Reshaping a minibinder against archaemetzincin

The starting design is a 63-residue minibinder that lays its first and third helices against archaemetzincin from Thermococcaceae, with its C-terminal loop stretched along a target strand. All structures and binding outcomes described here are computational estimates, and none has been measured.

Target sequence: MRDMIIVVPIGEVPSDVLSFLSENIESFYMKFGIGVKIIGSLPISAFSHAYDFYRNQYLARHFLPALSIIRRDYKALAVMGVTEVDLYESGLNFIFGIAHPGFGVALISLHRLYPEFYGEPPDRKLLKERALKEAMHELGHVFGLEHCPNPKCVMHFSNSIIDTDIKSWMYCKNCLRKLEERLGRGYVRGRT

Starting design: DTSAFLKLLEIFLEYYDQAENGDREEALEDFEEVMDRLRDEYDPELLDFFIEMFKRFWDFRVN

Predicted complex (target, then binder):
Amino acid sequence: MRDMIIVVPIGEVPSDVLSFLSENIESFYMKFGIGVKIIGSLPISAFSHAYDFYRNQYLARHFLPALSIIRRDYKALAVMGVTEVDLYESGLNFIFGIAHPGFGVALISLHRLYPEFYGEPPDRKLLKERALKEAMHELGHVFGLEHCPNPKCVMHFSNSIIDTDIKSWMYCKNCLRKLEERLGRGYVRGRT
Amino acid sequence: DTSAFLKLLEIFLEYYDQAENGDREEALEDFEEVMDRLRDEYDPELLDFFIEMFKRFWDFRVN
Repeated sequence: MRDMIIVVPIGEVPSDVLSFLSENIESFYMKFGIGVKIIGSLPISAFSHAYDFYRNQYLARHFLPALSIIRRDYKALAVMGVTEVDLYESGLNFIFGIAHPGFGVALISLHRLYPEFYGEPPDRKLLKERALKEAMHELGHVFGLEHCPNPKCVMHFSNSIIDTDIKSWMYCKNCLRKLEERLGRGYVRGRT
Repeated sequence: DTSAFLKLLEIFLEYYDQAENGDREEALEDFEEVMDRLRDEYDPELLDFFIEMFKRFWDFRVN
């Protein structure tokens, strides 16, 4: 059985963004023998318990239990939710994503990745690039990486979209080495 | 199966709400007690999964 990252859309998520994420994540993670599969969406109404109407935002950690169940059911290596609703977490006015390494799950939100959110013209290429950076960042956490001080590394903490736009979608040399240590040992490529 | 998962998730969220509005350690103790009482009714491995999820729930990373 092949190790898989499951992508689960939550609510209505543009299919071209999902395809872009799936293709690029797999292009990178295939070196570890890890595939990517998009499954059927979950309705946002299943997460009404996470909604805060004063904020018009969803508490991100309240998505993690359902994603954990999906990971168990699919016997997946990791599960990443993708949503368009705005997320928050304790002590922060908003977040782009959340990960739980112990559960092997992550969630990203496209909400604040749209150029339109910042009063800019629509730009689907920029949206996709931003989404890929957030996806790779959260998957890095799932596979045991911590935040990186290098502002060009995808593992750099994003306080705002500016931080996201500055960083690459790729792990820096040091983070890549750590990732290879965690994934390469559990994955045989003719030797360990 | 799916029905069991959904029922246990509902219980998890009730006790999670208790943890957010009060004492996390007390909510964990109460949750563990409820899971222990359900061991004759549900798959023990599934109950252990929910207990472990509750214990480690707050070890997440943001941004």

The binder's helices cover a patch around target Pro65, Ile69 and Phe103, while its tail hydrogen-bonds to the backbone of target Gly97, Ala99 and Ser158. Each step modifies the working design, the best variant so far.

What happens with leucine in place of the binder's Glu20? Predicted binding is weaker. This helix 1 glutamate forms a salt bridge with target Arg61, which leucine cannot make. The lost charge may be the reason, but the variant has no reliable pose to confirm it.

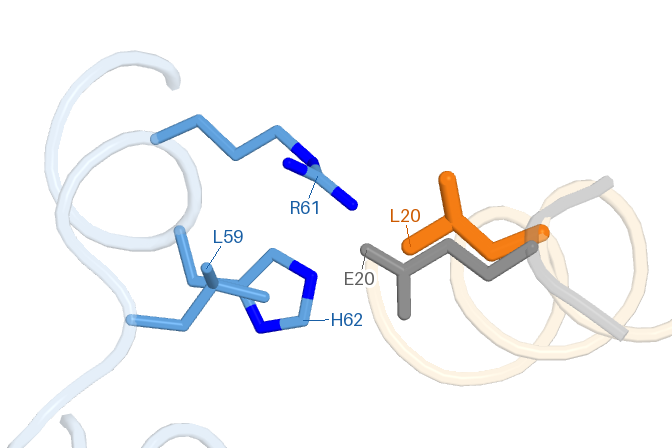
Leucine in place of Glu20 near target Arg61 and His62, with the old side chain gray, the new one orange and target residues blue. Only one of the repeated predictions is pictured each time, with dashes for its possible hydrogen bonds; a bond that most other predictions lack is treated as absent in the text.

How about methionine in place of Phe60, in the binder's tail? This comes out behind in the prediction, so the starting design stays. The ring rests against target Arg61, Glu89, Ile98 and His100. Flexible methionine may fit there less snugly, though its placement is uncertain.

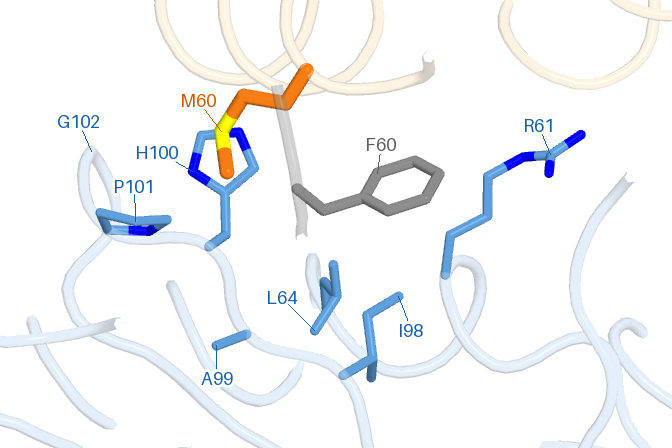
Methionine in place of Phe60, overlaid on the earlier pose near target Arg61, Ile98 and His100.

What does phenylalanine in place of Leu13 do on helix 1? It is predicted to strengthen binding, and it joins the working design. Leucine packs against target His49 alone, whereas the ring also reaches His62 and Pro65. A broad aromatic face probably suits these ring-shaped neighbors.

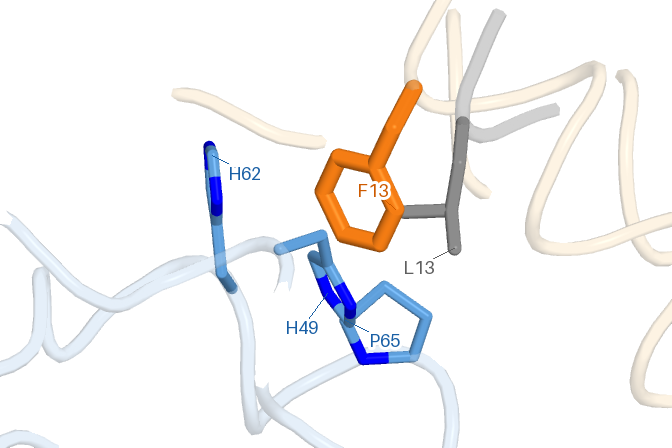
Phenylalanine in place of Leu13, beside target His49, His62 and Pro65.

What if the binder takes asparagine in place of Asp43, valine in place of Phe57 and tyrosine in place of Arg61? The calculation disfavors the set. On helix 3, valine touches target Phe103 instead of Arg61 and Pro65. In the tail, tyrosine keeps the backbone bond to target Ala99 but loses the salt bridge to Glu146. Either change could matter more than that at loop residue Asp43, which only grazes target Arg72.

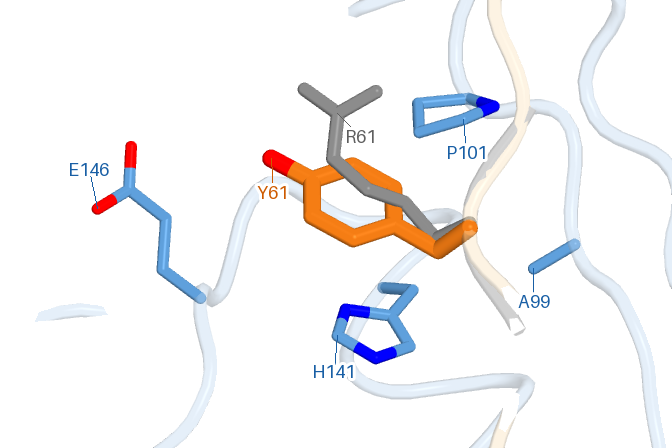
Tyrosine in place of binder Arg61, with target Ala99, Pro101, His141 and Glu146.

How does the tail fare with glutamate in place of Asp59, valine in place of Phe60 and isoleucine in place of Val62? Predicted binding is much stronger, and all three are carried forward. Glu59 stays at the fringe of the interface, Val60 keeps only target Ile98 and His100, and Ile62 holds target Glu89, Ile95 and Ile98 while losing Leu92. Even the salt bridge from binder Glu20 disappears. These contacts do not explain the gain.

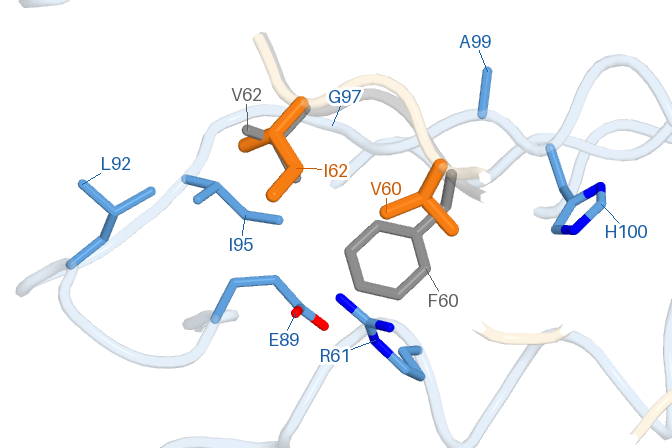
Isoleucine in place of Val62 and valine in place of Phe60, near target Glu89, Ile95 and His100.

What about phenylalanine in place of Glu20, histidine in place of Glu45 and histidine in place of Glu59? Together they are predicted to destabilize the complex greatly. These binder glutamates, on helix 1, helix 3 and the tail, only brush the target, and the variant cannot be placed reliably. Removing so much negative charge might hurt near the target's arginines, but that is conjecture.

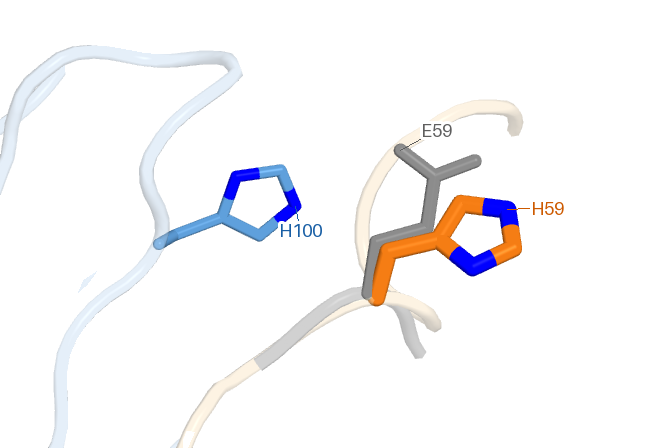
Histidine in place of Glu59, beside target His100.

How does the binder respond to arginine in place of Phe5, phenylalanine in place of Glu59 and glutamate in place of Arg61? It comes out behind in the prediction. On helix 1, Arg5 gives up target Ala66 and pairs with Asp73, but sits near the like charge of Arg72. Phe59 adds a backbone hydrogen bond to target His100, while Glu61 loses the salt bridge to target Glu146. Poorly matched charges may outweigh the new bonds.

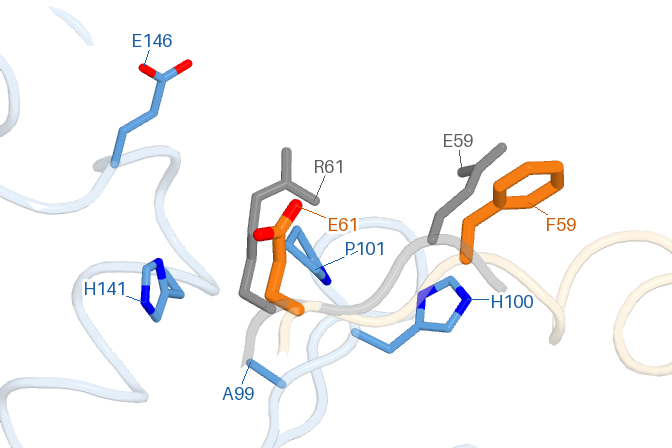
Glutamate in place of binder Arg61 and phenylalanine in place of Glu59, near target His100 and Glu146.

What follows from arginine in place of Phe13, asparagine in place of Arg56 and glycine in place of Glu59? Predicted binding is far weaker, with no dependable pose. The binder gives up the ring against target His49, His62 and Pro65, and the long helix 3 side chain against target Phe103. Glycine may also loosen the tail, but the effects cannot be separated.

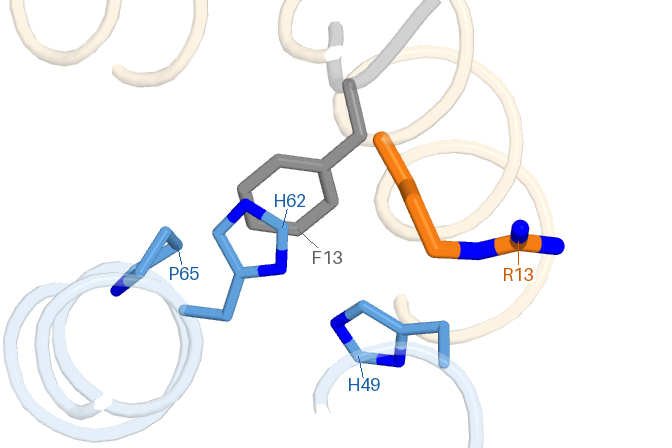
Arginine in place of Phe13, with target His49, His62 and Pro65.

And methionine in place of Phe5, tyrosine in place of Phe13 and glycine in place of Met53? This set is strongly disfavored by the calculation, and its geometry is unresolved. Glycine removes the side chain covering target Pro65 and Phe103 and could unsettle helix 3. The other substitutions may disturb packing at target Ile69 and His62.

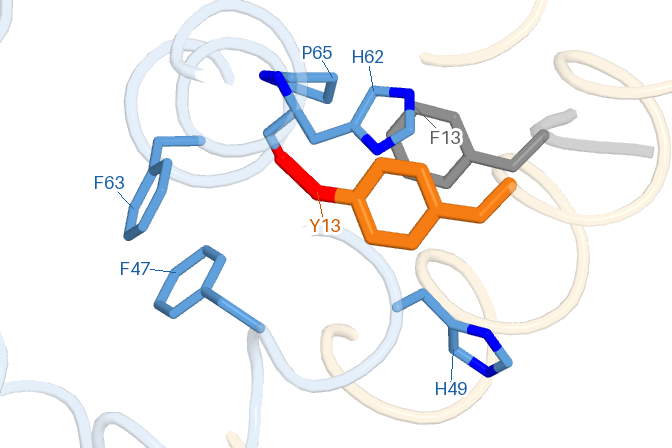
Tyrosine in place of Phe13, near target His49, His62 and Pro65.

What is the effect of aspartate in place of Glu52, leucine in place of Trp58 and isoleucine in place of Arg61? The binder falls far behind in the prediction. Glu52 on helix 3 and Trp58 in the tail hardly meet the target, so the lost pairing of binder Arg61 with target Glu146 is a natural suspect. There is no trustworthy pose to check this against.

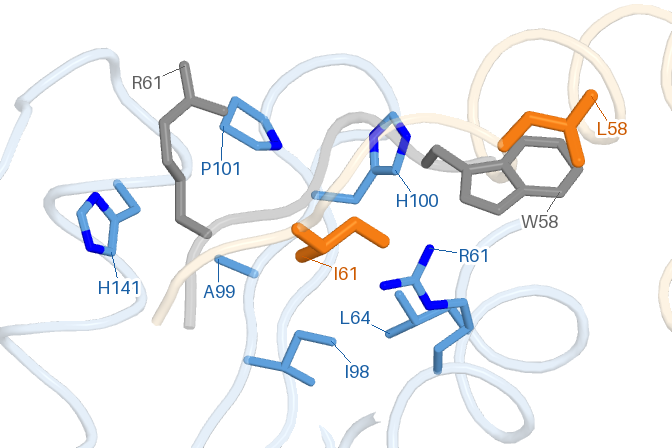
Isoleucine in place of binder Arg61 and leucine in place of Trp58, overlaid on the earlier pose near target Arg61, Ala99 and His141.

How do leucine in place of Phe5, phenylalanine in place of Met53 and tryptophan in place of Phe57 compare? They are predicted to weaken binding sharply. Binder Phe5 lies against target Ala66 and Ile69, while Met53 and Phe57 share target Pro65. Enlarging both helix 3 residues may crowd that spot, although the new contacts cannot be established.

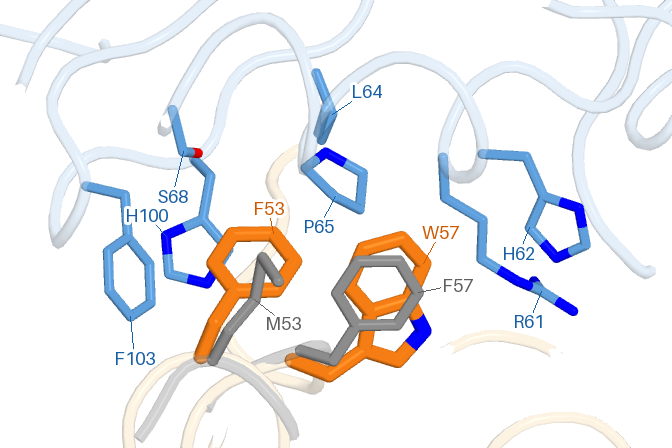
Phenylalanine in place of Met53 and tryptophan in place of Phe57, near target Arg61, Pro65 and Phe103.

What if leucine in place of Phe5 comes with valine in place of Met53 and alanine in place of Phe57? Predicted binding is again much weaker. Leu5 still meets target Ile69, and Val53 still reaches target Pro65 and Phe103. Ala57, however, loses target Arg61 and Pro65, suggesting that the missing ring is part of the cost.

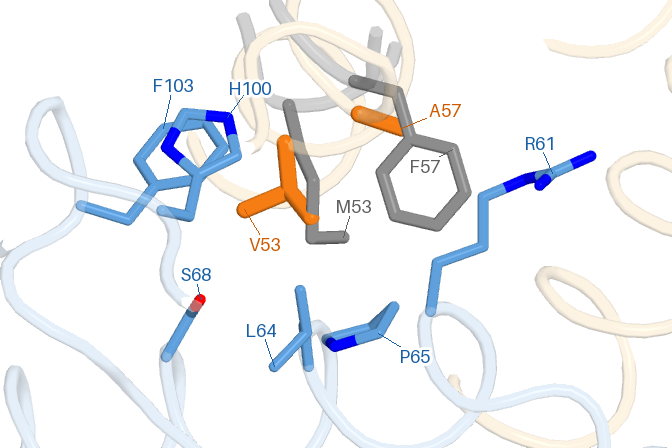
Valine in place of Met53 and alanine in place of Phe57, near target Arg61, Pro65 and Phe103.

Where do tyrosine in place of Leu46, leucine in place of Met53 and isoleucine in place of Asn63 lead? The calculation strongly disfavors them. On helix 3, both new residues pack against target Ile69, and Tyr46 hydrogen-bonds to target Asp73. But the pose shifts, and the binder's tip loses its bonds to the backbone of target Phe96, Gly97 and Ser158. Extra packing apparently cannot make up for that network.

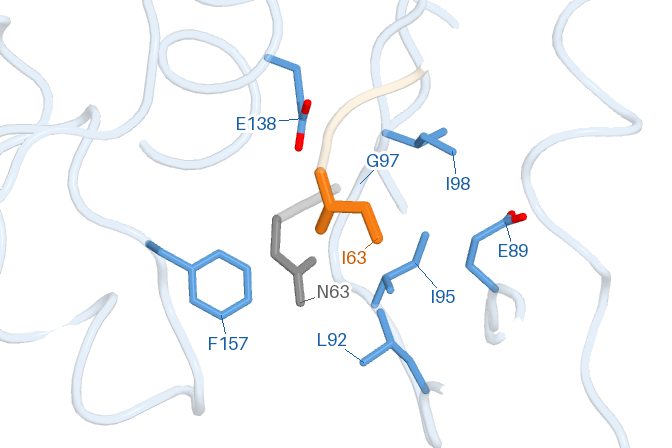
Isoleucine in place of Asn63, near target Glu89, Ile95 and Gly97.

What comes of threonine in place of Phe5, isoleucine in place of Tyr16 and phenylalanine in place of Val60? The combination is predicted to stabilize the complex greatly and becomes the working design. On helix 1, Thr5 keeps target Ile69, while Ile16 leaves target Arg61 and only skims His62. The restored Phe60 trades target His100 for Arg61 and Glu89, and binder Glu20 regains its salt bridge. Smaller helix residues may let the binder settle differently, but no single substitution can take the credit.

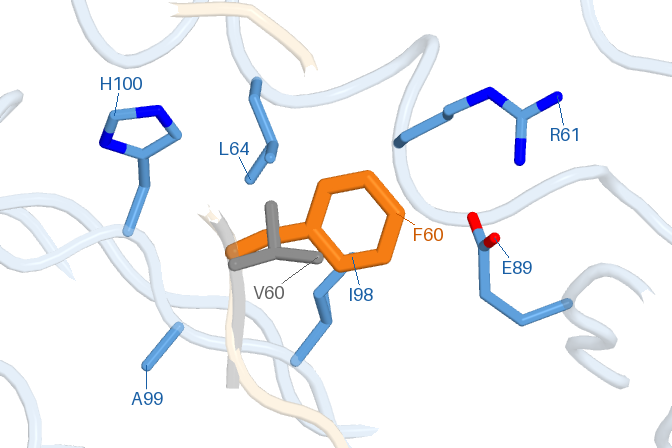
Phenylalanine in place of Val60, near target Arg61, Glu89 and Ile98.

How does this design take glutamine in place of Ile16, tyrosine in place of Phe60 and isoleucine in place of Asn63? Predicted binding is far weaker, and the set is dropped. Gln16 makes no lasting contact, and Tyr60 adds a hydrogen bond to target Glu89. Ile63 lacks asparagine's amide and again loses the bonds to the target backbone, a likely source of the decline.

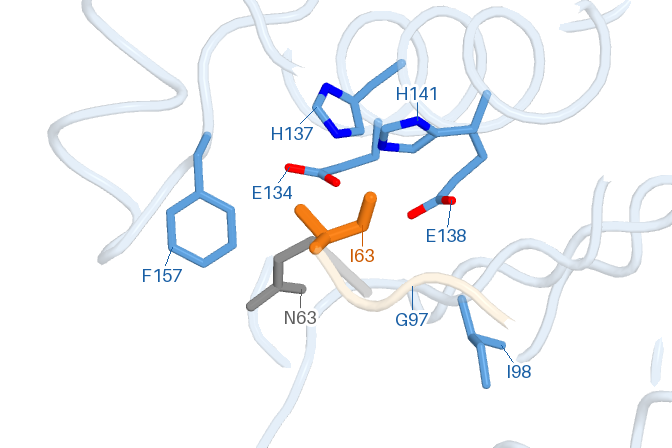
Isoleucine in place of Asn63, near target Gly97, His137, His141 and Phe157.

The best design overall comes out far ahead of the start in the prediction, with a confidently modelled interface. It carries Thr5, Phe13, Ile16, Glu59 and Ile62, with the original Phe60 restored.

Final design: DTSATLKLLEIFFEYIDQAENGDREEALEDFEEVMDRLRDEYDPELLDFFIEMFKRFWEFRIN

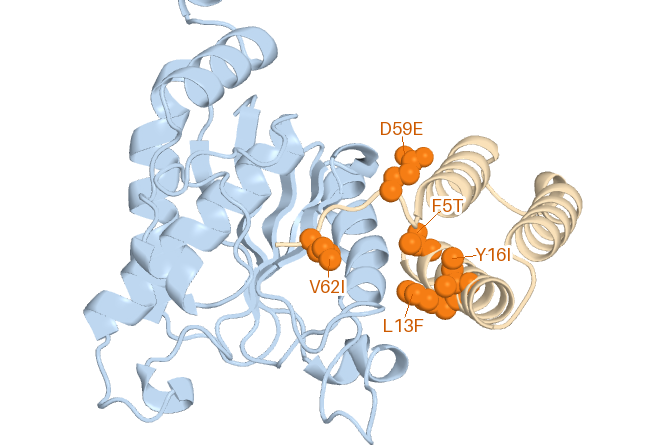
The final complex, with the target pale blue, the binder pale orange and side chains that differ from the start as orange spheres.

For this target, the predictions favor hydrophobic helix faces over its Pro65, Ile69 and Phe103. On the binder, that means phenylalanines at 12, 49, 50 and 57, methionine at 53, and phenylalanine at 13, the only gain tested alone. Positions 5 and 16 need no ring. Favored charges are complementary, with binder Glu20 facing target Arg61 and binder Arg61 facing target Glu146.

In the tail, the predictions favor Asn63 for bonding to the target backbone, alongside hydrophobic Ile62 and Phe60, though valine at 60 also appears in a favored set. They disfavor leucine at 20 and methionine at 60. On the less direct evidence of combined substitutions, they also argue against replacing the binder's Arg61 or Asn63, or resizing its residues 53 and 57.